Engineer: The target is an acetyltransferase from Fructobacillus, possibly just one domain of it. The site spans several strands and their neighbouring loops, and the binder is an antibody Fv.

Target: MTITAKPGFFYYEQDGEKMGEVSYLTEDHGQVFTLYHTYVDPSLRGQNIAKNLVDAVVEKARNENKKVRPACRYAAVLFRRFPDDYADVALPAAEGHNKDSSAT

Starting design: VH: EVQLLESGGGLVQPGGSLRLSCAASGFTFRKYTMSWVRQAPGKGLEWVSSIMAYTDETYYADSVKGRFTISRDNSKNTLYLQMNSLRAEDTAVYYCARAADLSFPIYNPFGVWGQGTTVTVSS VL: QAVLTQPASLSASPGASASLTCTLRSGIRVGDQWIYWYQQKPGSPPQYLLRYYDDSYKQQGSGVPSRFSGSKDASANAGILLISGLQSEDEADYYCMIFRVNSAVFGGGTKLTVL

Predicted complex (target, then binder):
Amino acid sequence: MTITAKPGFFYYEQDGEKMGEVSYLTEDHGQVFTLYHTYVDPSLRGQNIAKNLVDAVVEKARNENKKVRPACRYAAVLFRRFPDDYADVALPAAEGHNKDSSAT
Amino acid sequence: EVQLLESGGGLVQPGGSLRLSCAASGFTFRKYTMSWVRQAPGKGLEWVSSIMAYTDETYYADSVKGRFTISRDNSKNTLYLQMNSLRAEDTAVYYCARAADLSFPIYNPFGVWGQGTTVTVSS
Amino acid sequence: QAVLTQPASLSASPGASASLTCTLRSGIRVGDQWIYWYQQKPGSPPQYLLRYYDDSYKQQGSGVPSRFSGSKDASANAGILLISGLQSEDEADYYCMIFRVNSAVFGGGTKLTVL
Repeated sequence: MTITAKPGFFYYEQDGEKMGEVSYLTEDHGQVFTLYHTYVDPSLRGQNIAKNLVDAVVEKARNENKKVRPACRYAAVLFRRFPDDYADVALPAAEGHNKDSSAT
Repeated sequence: EVQLLESGGGLVQPGGSLRLSCAASGFTFRKYTMSWVRQAPGKGLEWVSSIMAYTDETYYADSVKGRFTISRDNSKNTLYLQMNSLRAEDTAVYYCARAADLSFPIYNPFGVWGQGTTVTVSS
Repeated sequence: QAVLTQPASLSASPGASASLTCTLRSGIRVGDQWIYWYQQKPGSPPQYLLRYYDDSYKQQGSGVPSRFSGSKDASANAGILLISGLQSEDEADYYCMIFRVNSAVFGGGTKLTVL
């Protein structure tokens, strides 16, 4: 399985088609990745693609000494379910992640 | 050829409502993130709202949150903006915009623009 | 406290270059942002020009002449749109844009006059 990185994104492709992605923004003077979007094509359910995409953002944050705010539902649930695995990077989830930016 | 055609603009009193439509053609509609961007007379561009490809997650500018609702009907290739509780500061040309490509729906959200429809809120 | 600041106007001669700046608010590092640029001519909708993150990650809009390019000035915390070989049809309003969490934010725009 190959996850490709671009600034602000990690994604998974099959045969040139994007089948999963995670998106983040850098905030707080470069110290925080706010992970605000996770999508995986329904045909790939049960293959851990969404977790692998979130973990790619987490690993980037670790390498850069940054924190991760889990502002999408999948990442928020993942951090709550496995708190010890993400304790070094986790910030509280953003309130109302499907609301506009003024909620932060 | 990709085309976006806005309609539904007009003159309305403060507190009133309007529904804008954007008829889309020349692409697979549900695969693209769609947005509304507005421009008040003599002013700059202001993002209003977006609806994401596939998931239909919606986002709103603070200035319209709670008053405007973005939606779409993939069977009709049409984007909508329901505008309620209109105010004088909502007076603008409203543009429909489509993301530039499929690979990153929010990566370039304003790649293709319609001609706009004018909303005037006047008492 | 504006998120993006652009000078209101800029003038330059035909054949010269214009450097349009888009300065980001303190707390938002230009090095961390994709900077998007749009052109709007009077009476017309905006048109996408290009986006720039760095020299490895950039993209020219379809049909946009190569004399339009993006860059960044990290010391000024600013994105830059460079227009070389200015032509009269380059006279327009120019907007920068960045993403914020769950939103998009435009600069106030720069009116470029080609004398």

Binder residues carry HC or LC, for heavy or light chain, and numbering runs sequentially along each chain. What kind of evidence do we have?

Analyst: All the structures and changes in binding are computed, with nothing measured. Each candidate is compared with the template, the best design so far.

Engineer: Would HC T58Y with HC Y107R help or hurt the interaction?

Analyst: Hurt, by prediction, so the template stays. HC Y58 gains packing against target K99, D100 and S101. HC R107 still meets target F9 and adds a salt bridge to E21, but sits near the positive K18. Repulsion may offset the gains, though either mutation could be responsible.

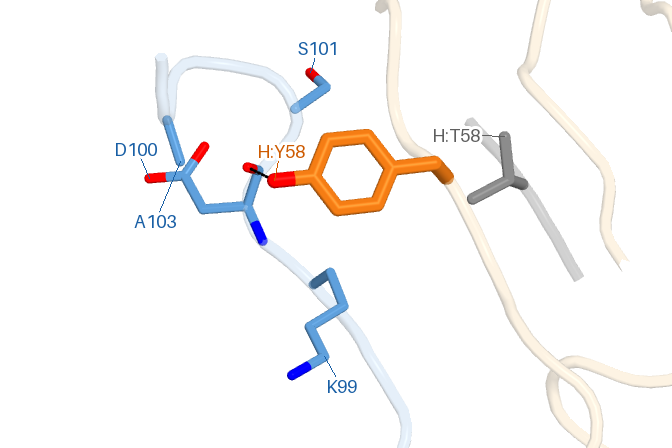
HC T58Y near target K99, D100 and S101, with the old side chain gray, the new one orange and target residues blue. Each close-up shows one of several predicted models, with close polar atoms joined by dashes; the discussion ignores those that don't recur across predictions.

Engineer: With LC Q33R and LC N102Y, is binding tightened or loosened?

Analyst: Tightened, in the model, and both enter the template. LC Q33 only grazed target T26, whereas arginine hydrogen-bonds to its backbone and lies against L25. LC Y102 trades a bond to the target's K99 backbone for one to the Y36 backbone, and packs there too. The larger side chains may outweigh contacts lost at target H29 and T34 as the pose shifts.

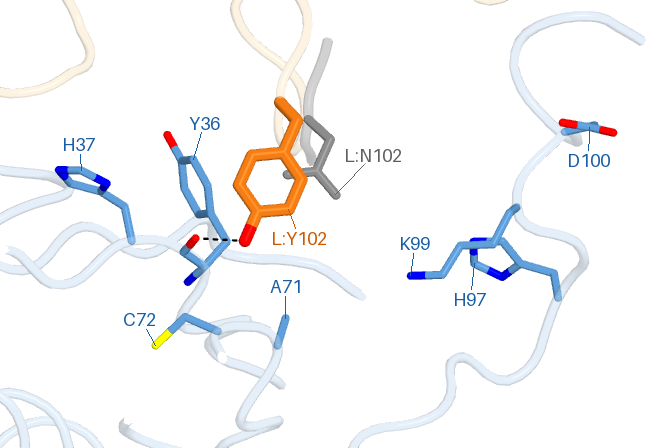
LC N102Y near target Y36, H37 and K99.

Engineer: Is the candidate with HC M52L, I106L and Y107H a downgrade?

Analyst: No, a predicted upgrade, and all three carry forward. In a shifted pose, HC L52 rests against target H37, where methionine had no stable contact. HC H107 exchanges tyrosine's packing on target Y36 for F9 and hydrogen-bonds to E21, as suits a polar ring. HC L106 only brushes target Y36. The credit can't be divided.

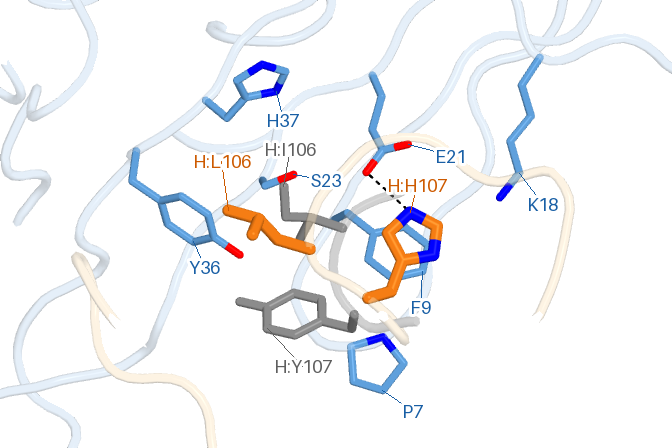
HC Y107H and I106L near target F9, E21 and Y36.

Engineer: Would LC Y102V help or hurt?

Analyst: It is predicted to hurt, so tyrosine stays. In this template the ring lies against target N98, while valine meets K99 and makes a backbone hydrogen bond to D100. The binder moves, gaining some HC contacts but separating LC V101 from target L25. A small branched side chain may support this pose less well.

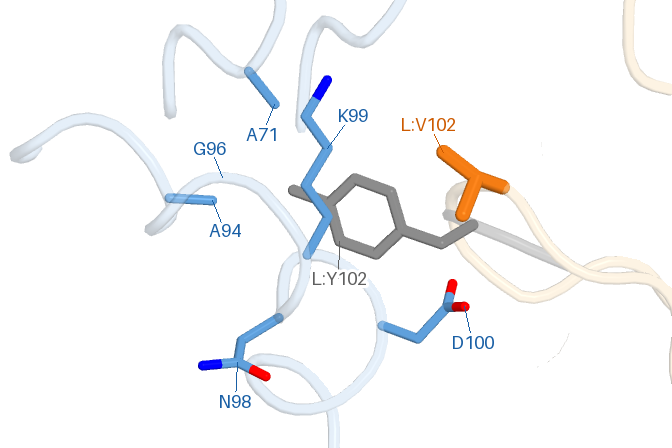
LC Y102V near target N98, K99 and D100.

Engineer: Do HC E57T, T58N and F104V tighten or loosen binding?

Analyst: Seemingly neither, as modelled, so none is kept. HC T57 loses glutamate's hydrogen bond to target H37, and HC N58 has no lasting contact. HC V104 meets target F9 in place of K18, E21 and Y39. The pose changes, and new bonds from HC H107 to the target backbone at G8 and Y24 may compensate.

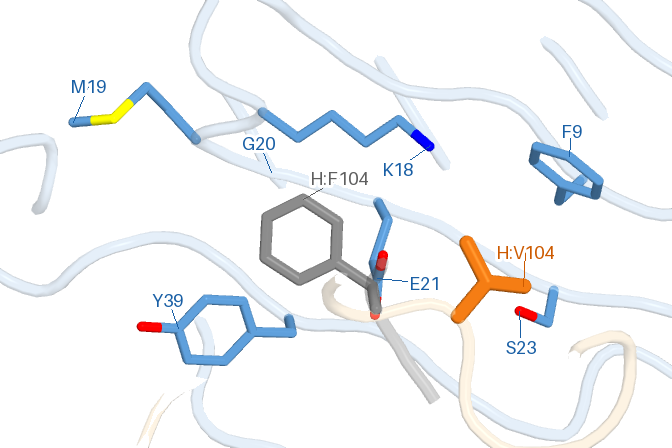
HC F104V near target F9, K18, E21 and Y39.

Engineer: Should HC P105S, HC H107R and LC R33Y together count as a downgrade?

Analyst: Yes, a large predicted one, and the template stands. HC S105 adds hydrogen bonds to target E21 and S23. HC R107 forms a salt bridge with target E21 but again approaches K18. LC Y33 gives up arginine's hold on target L25 and T26, and LC W34 stops packing against target P7. Those losses and the charge repulsion are plausible causes.

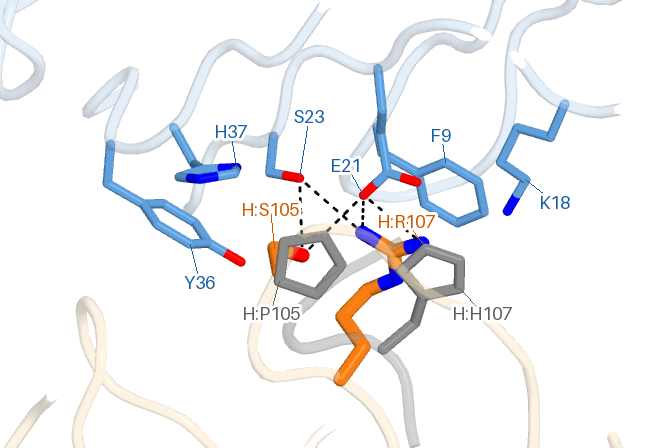
HC H107R and P105S near target K18, E21 and S23.

Engineer: Does HC H107W help or hurt?

Analyst: Neither, really, in the prediction, so histidine stays. Tryptophan still covers target F9 but drops the bond to E21. As the pose adjusts, HC F104 gains a backbone bond to target E21 and HC E57 loses its bond to target H37, perhaps an even trade.

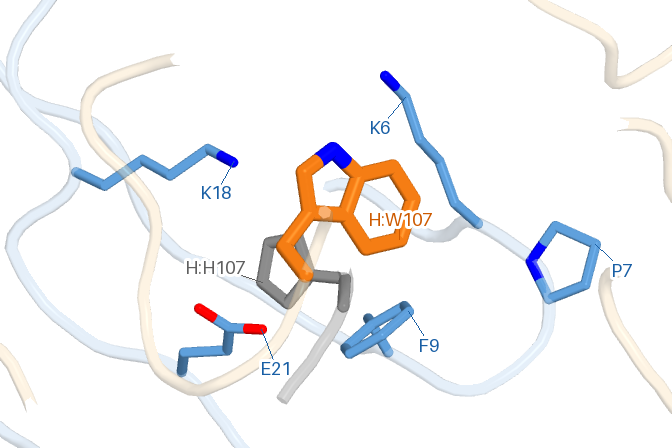
HC H107W near target F9 and E21.

Engineer: With HC P105S alone, is binding tightened or loosened?

Analyst: Tightened, by the look of the model, and this becomes the template. Serine keeps proline's packing against target H37 and hydrogen-bonds to E21 and S23. Its neighbours in CDR-H3 gain bonds too: HC L102 to target K18, and HC S103 and F104 to target E21. Proline restricts the backbone, so replacing it may let the loop settle against the strands.

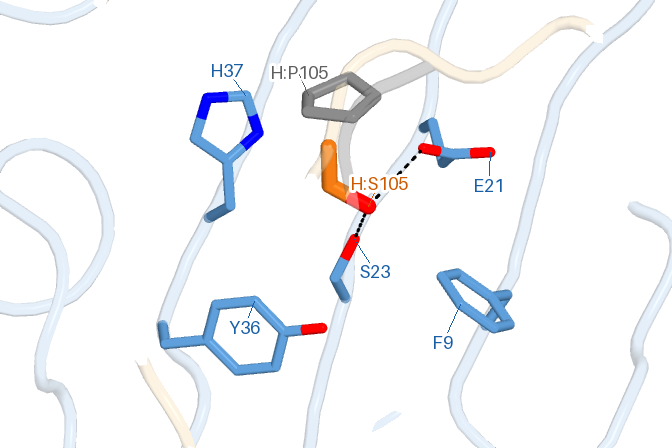
HC P105S near target E21, S23 and H37.

Engineer: Is HC S105H a step down from there?

Analyst: No, essentially a lateral move in predicted binding, and serine stays. Histidine lies against target E21 and S23 without serine's hydrogen bonds, and the salt bridge from HC K31 to target E17 disappears. Those bonds seem replaceable here.

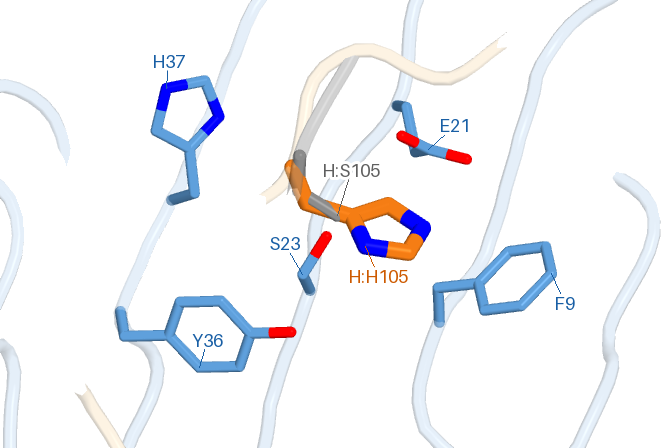
HC S105H near target E21 and S23.

Engineer: Would HC E57L, LC W34V and LC Y102S help or hurt?

Analyst: Hurt, as computed, so they are dropped. HC L57 swaps a hydrogen bond to target H37 for packing against target S102. LC V34 hardly reaches target P7, which tryptophan both covered and bonded to. Serine at LC 102 loses tyrosine's contacts with target Y36, H97 and A71. Removing two large rings probably costs packing, though no single mutation is isolated.

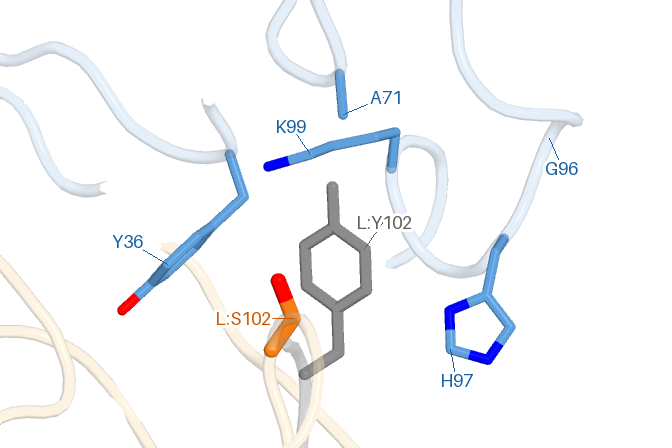
LC Y102S near target Y36, A71 and H97.

Engineer: Does HC S105G tighten or loosen binding?

Analyst: Apparently neither, by prediction, and the template is unchanged. Serine's side-chain contacts vanish, but glycine's backbone bonds to target E21, and that of HC L106 to target Y36. Since serine, histidine and glycine fare alike, the earlier gain probably owes more to removing proline than to adding a hydroxyl.

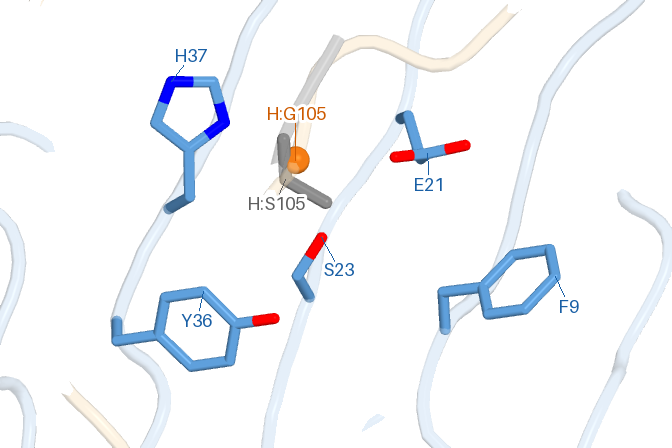
HC S105G near target E21, S23 and Y36.

Engineer: Is combining HC S103W, LC R33N and LC R100I a downgrade?

Analyst: Yes, a predicted downgrade, so none carries forward. HC W103 spreads over target K6, F9, Y11 and E21 but loses serine's bond to E21, and the loop loses backbone bonds to target K18 and H37. LC N33 lets go of target L25 and T26, while LC 100 only skims L25 either way. The added bulk seemingly can't repay the losses.

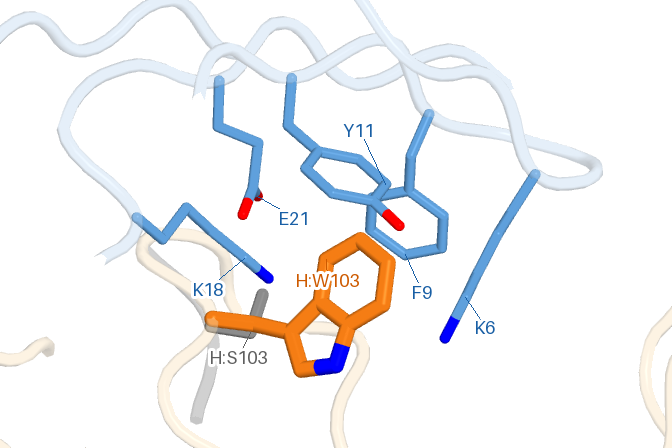
HC S103W near target K6, F9, Y11 and E21.

Engineer: Would HC F104K, LC Y53W and LC Y57R help or hurt?

Analyst: They are expected to hurt, and the template holds. HC F104 lies along target K18 through E21 and against Y39. Lysine bonds to the target's K18 backbone but, of that packing, keeps only Y39. Both LC replacements still meet target P7, though LC R57 loses target K6. A flat ring may suit the strand better, but the three effects are entangled.

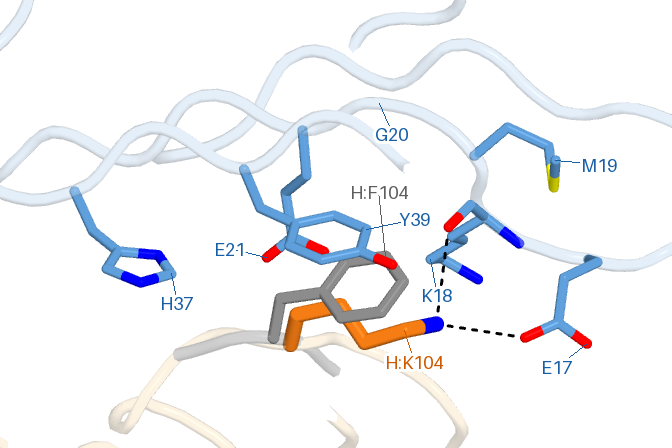
HC F104K near target K18, M19, G20, E21 and Y39.

Engineer: With LC R33S, is binding tighter or looser?

Analyst: Looser, in the model, so arginine stays. Serine appears too short to lie against target L25 or bond to the T26 backbone. A new salt bridge from LC R100 to target E27 doesn't make up the difference. This single mutation gives direct support for arginine.

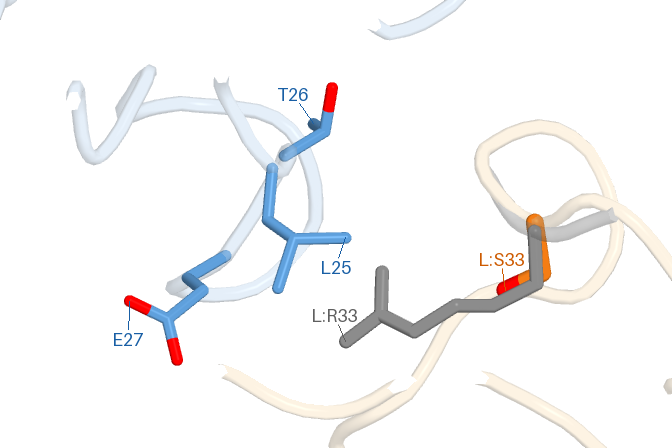
LC R33S near target L25, T26 and E27.

Engineer: Should HC L52P, HC Y54Q and LC W34R be considered a downgrade?

Analyst: Yes, predicted binding is far weaker, and they are discarded. HC P52 loses target H37, although HC Q54 packs against Y39, which tyrosine only grazed. LC R34 keeps the bond to target P7's backbone without the ring's packing. Bonds from CDR-H3 to target K18 and E21 also go. Proline may distort CDR-H2, but its share is unknown.

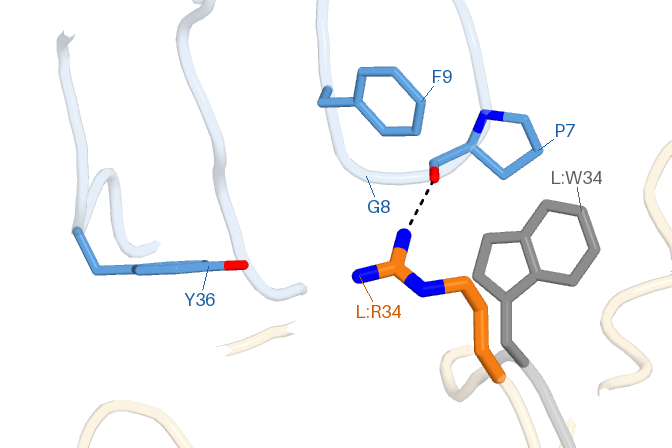
LC W34R near target P7, G8 and F9.

Engineer: Would HC P109A help or hurt?

Analyst: Help, according to the prediction, and it joins the template. Neither residue makes a stable contact with the target, so contacts don't explain the gain. An indirect effect on the shape of CDR-H3 is possible.

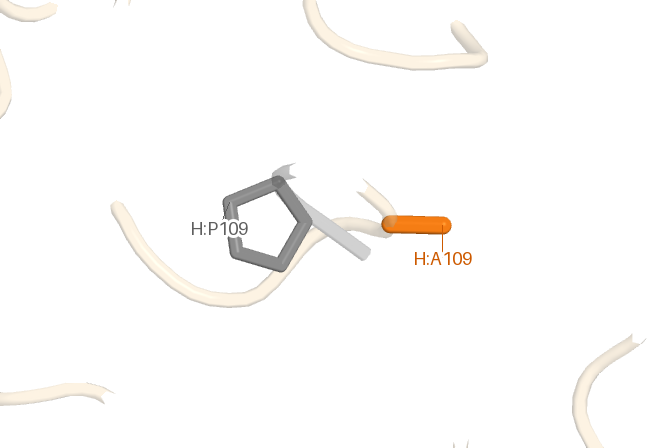
HC P109A, with no target residue close enough to draw.

Engineer: Which design is best overall?

Analyst: The one carrying HC M52L, P105S, I106L, Y107H and P109A with LC Q33R and N102Y. It ranks far above the start in predicted binding, and its interface is modelled with confidence.

Final design: VH: EVQLLESGGGLVQPGGSLRLSCAASGFTFRKYTMSWVRQAPGKGLEWVSSILAYTDETYYADSVKGRFTISRDNSKNTLYLQMNSLRAEDTAVYYCARAADLSFSLHNAFGVWGQGTTVTVSS VL: QAVLTQPASLSASPGASASLTCTLRSGIRVGDRWIYWYQQKPGSPPQYLLRYYDDSYKQQGSGVPSRFSGSKDASANAGILLISGLQSEDEADYYCMIFRVYSAVFGGGTKLTVL

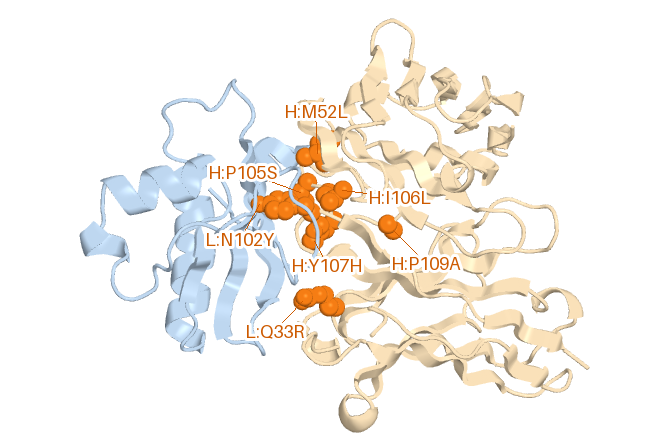
The final complex, with the target pale blue, the binder pale orange and side chains that differ from the start as orange spheres.

Engineer: So what does this target want from a binder?

Analyst: The predictions favor a CDR-H3 hydrogen-bonded to the target strands at K18, E21, S23 and H37. HC F104 supplies broad aromatic packing, although one candidate with valine breaks even. HC 105 accepts serine, histidine or glycine, and HC 107 histidine or tryptophan. Nearby, HC L52 and E57 hold target H37.

On the other chain, they favor the long arginine at LC 33 for target L25 and T26, tyrosine at LC 102 for the loops around target A71 and H97, and probably tryptophan at LC 34 over target P7.

They disfavor proline at HC 105 and 109, and short side chains at LC 33 and 102. Arginine at HC 107, tryptophan at HC 103, lysine at HC 104 and proline at HC 52 also merit caution, though each appears only alongside other mutations.